The target was the toxin CcdB from Caulobacteraceae: MRQFDAYRNPAPAARHVAPFLVVLSSHHLHGLTEVVVAPAVNDAQSIVAELEVPVVIEDQPLTLVISELFSIDARQLRQRISSLAAHEDAIRRALDRLVTGF

The starting antibody Fv, with its heavy (HC) and light (LC) chains each numbered sequentially, was: VH: EVQLQQSGVELVRAGSSVKMSCKASGYISLLEFINWVKQRPGQGLEWIGYNDPGTGYAAYNEKFKGKTTLTVDKSSSTAYMQLRSLTSEDSAVYFCAREEMSYLSPSKEYWGQGTTLTVSS VL: DIQMTQIPSSLSASLGDRVSISCRASQDIDSFLNWYQQKPDGTIKLLIYFADSLQSGVPSRFSGSGSGTDYSLTISNLEQEDIATYFCQQSDELPLTFGGGTKLEIK

Modelled complex:
Amino acid sequence: MRQFDAYRNPAPAARHVAPFLVVLSSHHLHGLTEVVVAPAVNDAQSIVAELEVPVVIEDQPLTLVISELFSIDARQLRQRISSLAAHEDAIRRALDRLVTGF
Amino acid sequence: EVQLQQSGVELVRAGSSVKMSCKASGYISLLEFINWVKQRPGQGLEWIGYNDPGTGYAAYNEKFKGKTTLTVDKSSSTAYMQLRSLTSEDSAVYFCAREEMSYLSPSKEYWGQGTTLTVSS
Amino acid sequence: DIQMTQIPSSLSASLGDRVSISCRASQDIDSFLNWYQQKPDGTIKLLIYFADSLQSGVPSRFSGSGSGTDYSLTISNLEQEDIATYFCQQSDELPLTFGGGTKLEIK
């Protein structure tokens, strides 16, 4: 598991709105059993566009919603789909804006 | 903290419809869903489907399509299940259960107390 | 649909005993398995999620294990309050499906 990996959402009920979860936690941190993720959603009603990153996962245009980040037991992330490492700059800017307001 | 309150006991005649409620207290987020489960006397549990209170989306177990309609009133944070064309086989306890993804899922799963439905001939 | 086979259907044991309940899925469910307790008054609580993770507030005498298709719930040091029916449920795919249940009685 690496930062910016996209995983299939482990909750089948949630997949209709958020088919994938994207890892935000650094893979260099040790001893943590949980990771921070954000949902990639198919119907983004943007309230704060600066906290949203347009992405494509499995040929699906989706929106990564940084404002909806949460922690999850890393063991529940079973099915790795792809990496969003190419979006690193956009994701980091959204995270900075969420935390600092800049 | 979210808790679920279900509507009370229902005694109805065969052939009619019933609509039961499941009211969530507290805040409902994007990744929270209400599941519905049937338990007939002396039998196990069957998943009926779920509501998504955020979008109004509902999904159904194929066995219950045509029998059930799942709806949401967002303003009151209440999910509803309607059963139509009632028969004695619909006599059961019906539970709603809330699943939360945004907090250590599913460590914050809560069940309602159940609604007992008795269908008379 | 994923079929869940739960054994035994009923179980009688003494206070202080250790018991195990088995649950088998018709396909690999990748540890996406929950255990529920239904008390005699009909109330239902989640005990174990993701095969072996204890729900908050659940006593540590409850434990889960297994992987793939085969899972078990173990209750150590049985207490009077453990009189209940226990259900497994897979959460890997829709429709969600439950085992047939195990009714536990204390003799």

All structures and outcomes described here were predicted by a model, and none was measured.

Trial 1 made LC D52M+L94F, where LC Asp52 had formed a salt bridge with target Arg75 and LC Leu94 had rested on target Pro12. The variant was predicted to bind worse, so the starting design remained the parent. LC Phe94 reached target Ala13 as well, but LC Met52 only grazed Arg75, and LC Ser53 lost its hydrogen bond to that arginine. The lost polar contacts probably outweighed the added packing.

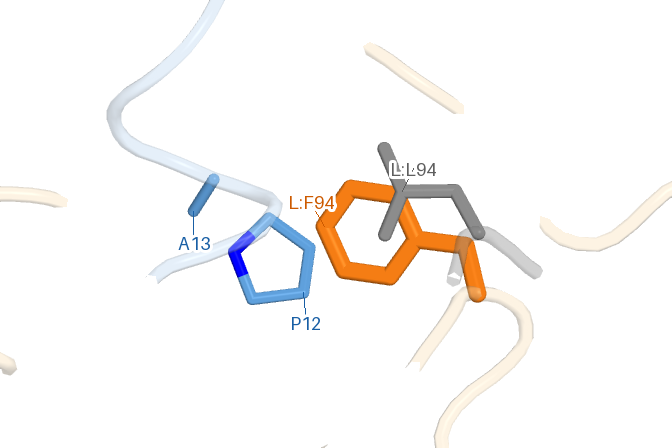
LC L94F beside target Pro12 and Ala13, with the old side chain gray, the new one orange and the target blue. Each close-up shows one of several predicted models, with close polar atoms joined by dashes; the text counts only contacts that most of the models share.

Trial 2 combined HC F33Y+Y50R+L104I+S105T. HC Phe33 had covered target Ala13, Ala14 and His16, and HC Tyr50 had hydrogen-bonded to His16 and the Ala13 backbone; the other two made little contact. The calculation strongly disfavored the set. No reliable binding mode emerged, possibly because a flexible, charged arginine could not replace the tyrosine ring.

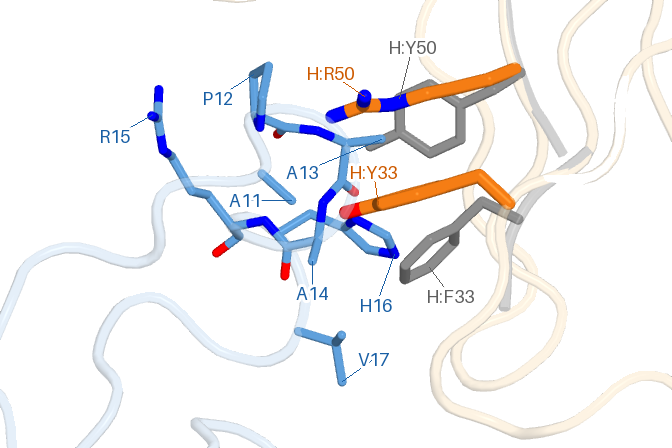
HC F33Y+Y50R, overlaid on the parent's pose near target Ala13, Ala14 and His16.

In trial 3, HC P106G and LC Y49F replaced a proline without stable target contact and a tyrosine that skimmed target Gln76. They were predicted to be tolerated, without gain, and were not kept. Contacts were unchanged, suggesting that neither the proline ring nor the hydroxyl mattered much.

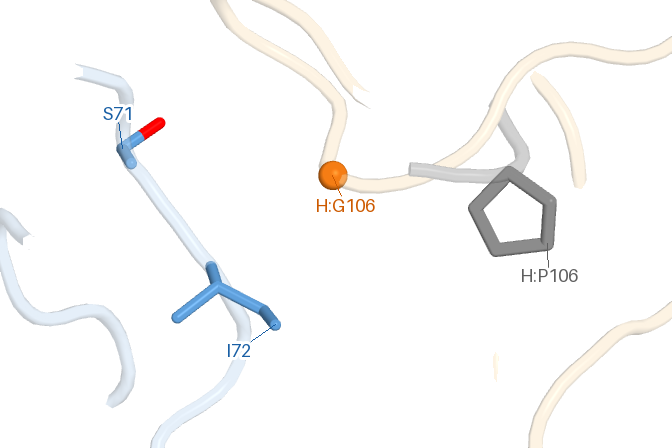
HC P106G near target Ser71 and Ile72, with the parent overlaid on the new pose.

Trial 4 joined HC Y50W, at the tyrosine holding target Ala13 and His16, to LC S53R+S91V+D92Y. LC Ser53 had hydrogen-bonded to target Arg75 and the LC Asp92 backbone to target Arg15, while LC Ser91 had brushed target Pro10 and Pro12. The combination was computed to be highly unfavorable. The complex could not be placed with confidence; tryptophan's bulk and missing hydroxyl were plausible, but unisolated, causes.

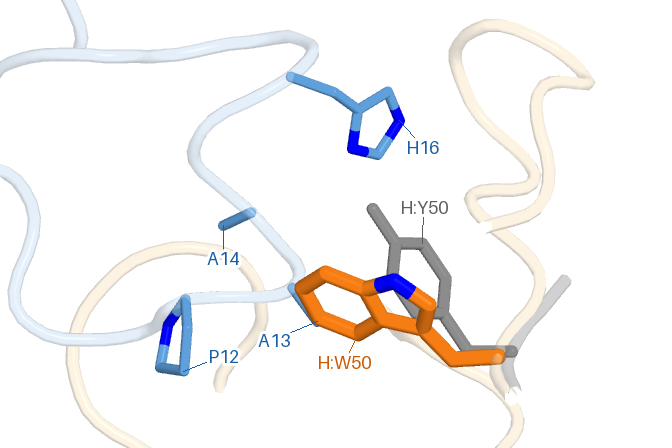
HC Y50W, overlaid on the parent's pose near target Ala13 and His16.

Trial 5 introduced HC L30N+D52K. HC Leu30 had lain against target Glu68, and HC Asp52 had hydrogen-bonded to target His16. The variant was predicted to bind far worse. Its placement was uncertain, but lysine cannot accept a hydrogen bond as aspartate does, which may have disrupted recognition of the histidine.

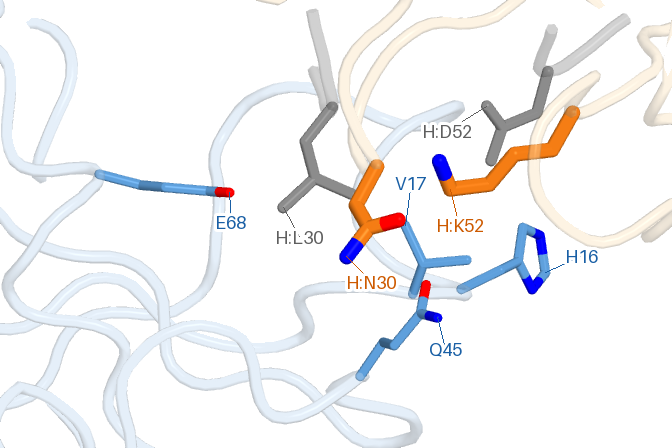
HC L30N+D52K with target His16, Val17, Gln45 and Glu68.

Trial 6 paired HC Y103R, at a position without stable contact, with LC D92L, whose aspartate had bonded through its backbone to target Arg15. The calculation favored the pair, which became the parent. HC Arg103 found no lasting partner, and LC Leu92 only skimmed target Pro12 and Arg15, so the contacts did not explain the gain.

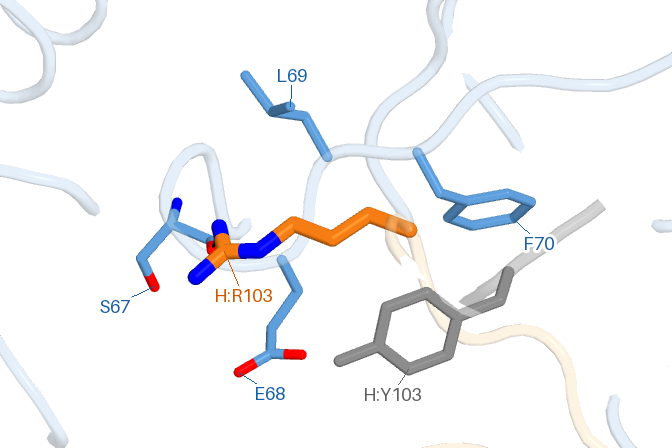
HC Y103R near target Ser67 to Phe70, with the previous parent overlaid on the new pose.

In trial 7, HC P53L and LC L96Y replaced a proline with no steady contact and a leucine that just reached target Pro12. These changes were predicted to be advantageous and were carried forward. LC Tyr96 now packed against Pro12, while HC Leu53 remained unengaged. Aromatic rings pair well with proline, making the tyrosine the likelier contributor, although it was not tested alone.

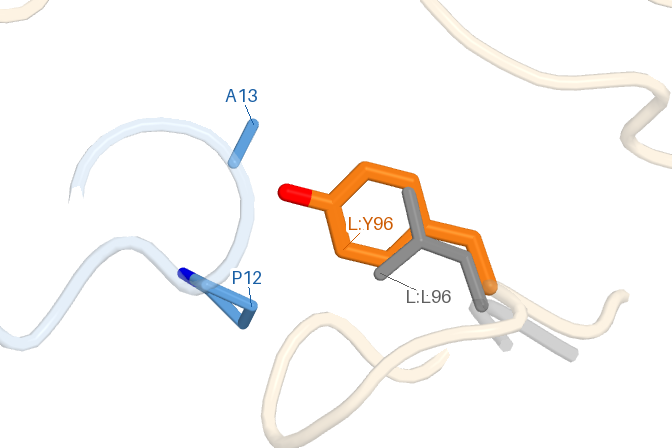
LC L96Y beside target Pro12 and Ala13.

Trial 8 made HC M101Y+S105P. HC Met101 had contacted target Asn9, Pro10, Ala11 and Phe70, whereas HC Ser105 had no stable partner. The result was computed to be unfavorable. HC Tyr101 retained only Ala11; reduced packing, a loop constrained by proline, or both may have been responsible.

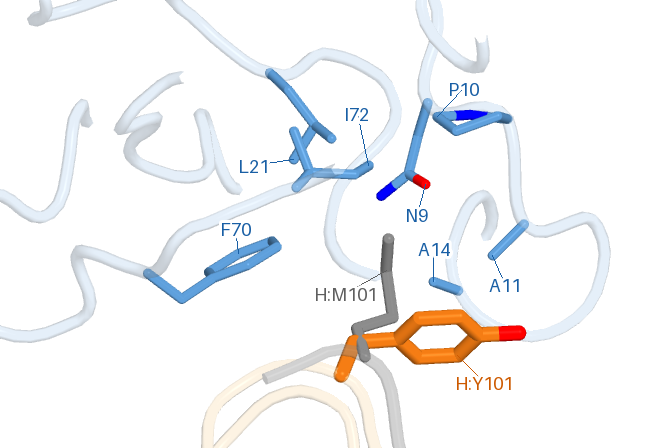
HC M101Y among target Asn9, Pro10, Ala11 and Phe70.

Trial 9, HC M101Y+E109I, replaced the same methionine along with a glutamate lacking steady contact. Predicted binding was about the same, and the parent stayed. HC Tyr101 met both target Ala11 and Phe70, and hydrogen bonds appeared from the HC Leu30 backbone to target Glu68 and from HC Arg103 to the target Ser67 backbone, although HC Ser102 left Phe70. Tyrosine thus seemed acceptable, casting suspicion on the proline in trial 8.

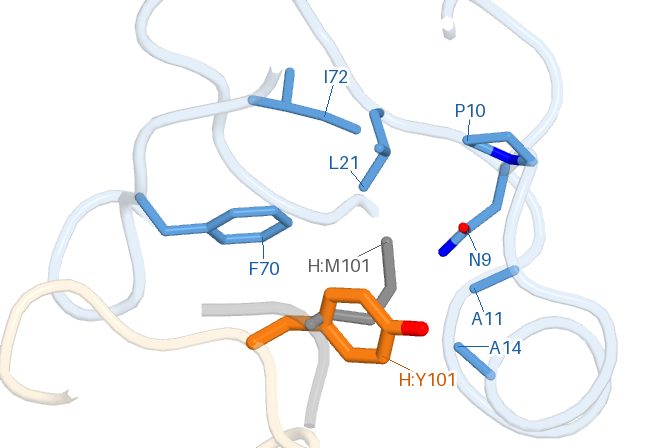
HC M101Y with target Ala11, Phe70 and their neighbors.

Trial 10 applied HC L30A+Y57F to residues that had leaned on target Glu68 and His16, respectively. The variant was predicted to bind worse. HC Phe57 still met the histidine, but HC Ala30 scarcely reached the glutamate, and packing on target Pro10 and Phe70 was lost elsewhere. The leucine's bulk may have helped seat the neighboring loops.

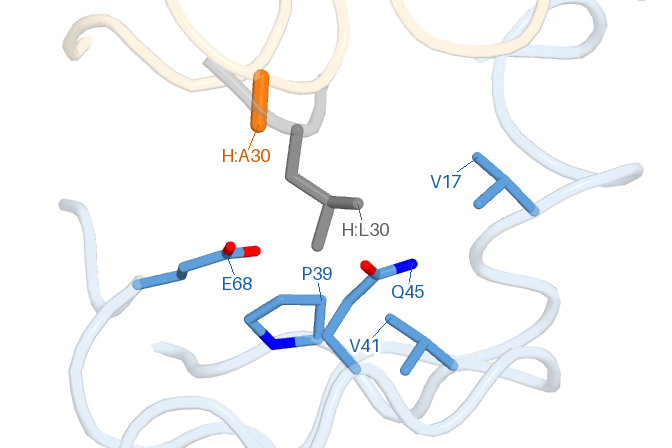
HC L30A near target Val17, Pro39, Val41 and Glu68.

Trial 11 combined HC E32S+E100A+M101Y+E109I, replacing the methionine on target Asn9 to Ala11 and Phe70, and three glutamates without steady contacts. The set was computed to be favorable and became the parent. HC Tyr101 sat on Ala11 and Phe70, HC Tyr27 and the HC Leu30 backbone hydrogen-bonded to target Glu68, and HC Leu30 reached target Val65. Comparison with trial 9 pointed to E32S, E100A or both, perhaps through reduced repulsion of Glu68.

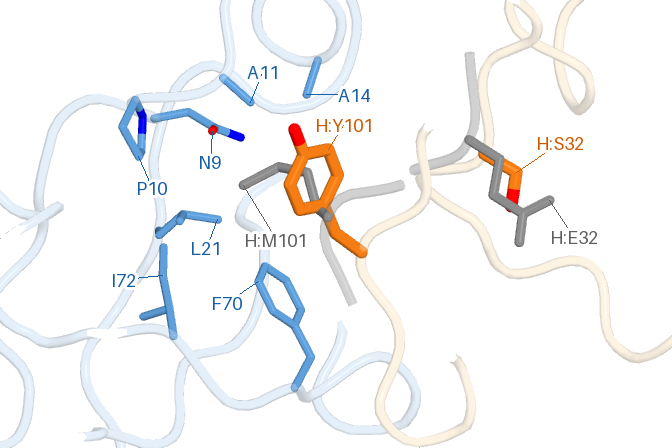
HC E32S+M101Y with target Asn9, Ala11 and Phe70.

Trial 12 made HC L31F+Y101M and LC S91T+L96-site change Y96G. HC Leu31 had touched target Ala18, Pro39 and Phe70, and HC Tyr101 target Ala11 and Phe70; LC Tyr96 and, faintly, LC Ser91 had met target Pro12. The calculation disfavored the set. HC Phe31 shifted toward target Val17, Val41 and Glu68, and HC Met101 took over the leucine's former partners. LC Gly96 lost Pro12 and the hydrogen bonds to Glu68 vanished, either of which could explain the decline.

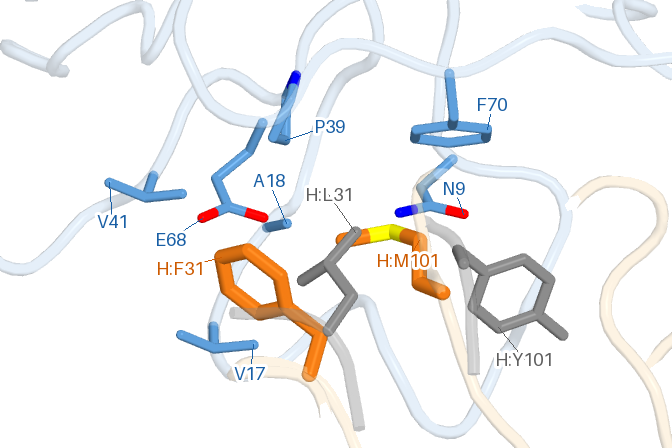
HC L31F+Y101M among target Ala18, Pro39, Glu68 and Phe70.

In trial 13, HC Y50R+Y57W replaced two tyrosines lying against target His16. The pair was predicted to be severely damaging. No dependable pose was found, as with every replacement of HC Tyr50, suggesting that its ring and hydrogen bonds were important, though it was never changed alone.

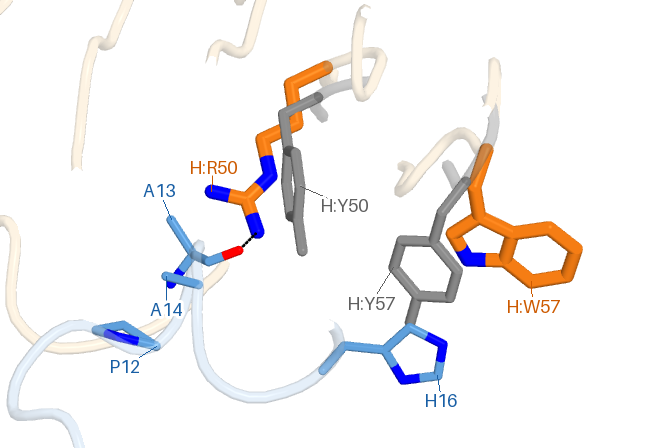
HC Y50R+Y57W beside target Ala13 and His16.

Trial 14 introduced HC F33I+Y101W. HC Phe33 had spanned target Ala13, Ala14, His16 and Val17, and HC Tyr101 had bridged target Ala11 and Phe70. Binding was predicted to be worse. HC Trp101 added target Pro10, but HC Ile33 kept only Ala13, probably because a smaller, branched side chain could not cover the helix as a flat ring did.

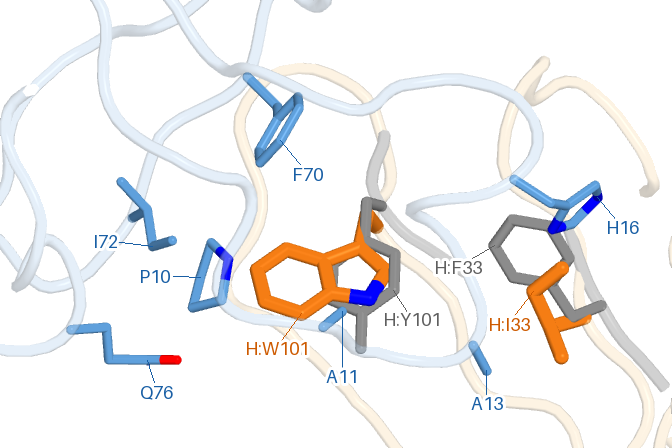
HC F33I+Y101W with target Pro10, Ala13, His16 and Phe70.

Trial 15 joined HC Y57H, at a ring on target His16, to LC D30S+Y49Q+S53K. LC Asp30 had formed a salt bridge with target Arg78, while LC Tyr49 had grazed target Glu34 and Gln76, and LC Ser53 target Asp73 and Arg75. The set was computed to be roughly neutral and was not kept. HC His57 preserved the ring contact, and LC Lys53 formed salt bridges with Glu34 and Asp73, perhaps offsetting the one lost at Arg78.

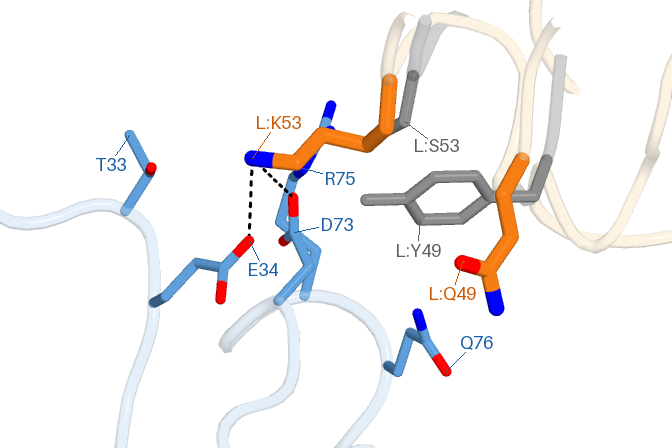
LC Y49Q+S53K near target Glu34, Asp73, Arg75 and Gln76.

The best design came from trial 11 and was predicted to bind far better than the start, with a confidently modelled interface. It carried HC E32S+P53L+E100A+M101Y+Y103R+E109I and LC D92L+L96Y: VH: EVQLQQSGVELVRAGSSVKMSCKASGYISLLSFINWVKQRPGQGLEWIGYNDLGTGYAAYNEKFKGKTTLTVDKSSSTAYMQLRSLTSEDSAVYFCAREAYSRLSPSKIYWGQGTTLTVSS VL: DIQMTQIPSSLSASLGDRVSISCRASQDIDSFLNWYQQKPDGTIKLLIYFADSLQSGVPSRFSGSGSGTDYSLTISNLEQEDIATYFCQQSLELPYTFGGGTKLEIK

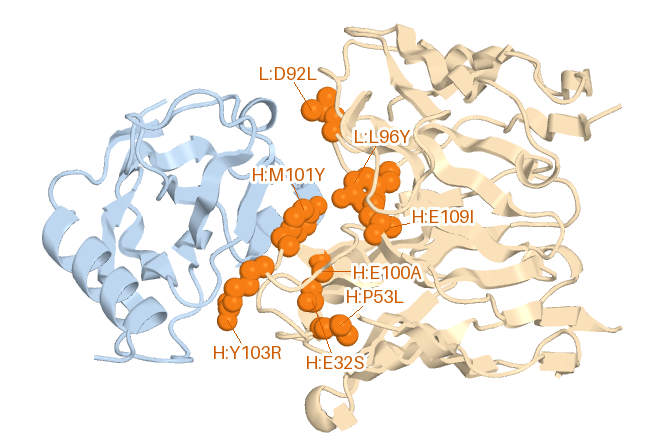
The final complex, with the target pale blue, the binder pale orange and the changed side chains as orange spheres.

Overall, the predictions favored enclosing the target helix from Pro12 to Val17, with rings at HC 33 and 57, hydrogen bonds from HC Tyr50 and Asp52, and LC Leu94 and Tyr96 on the proline. Around target Glu68 and Phe70, they favored packing by HC Leu30, Leu31 and Tyr101, hydrogen bonds from HC Tyr27 and Arg103, and fewer glutamates in the HC loops. Acidic side chains instead suited LC 30 and 52, opposite target Arg78 and Arg75, with LC Phe32 and Phe50 packing alongside, although LC Asp30 appeared replaceable when salt bridges were gained elsewhere. The calculation disfavored variants that shrank HC 30, HC 33 or LC 96 or removed the charge at LC 52, and above all those that replaced HC Tyr50 or HC Asp52.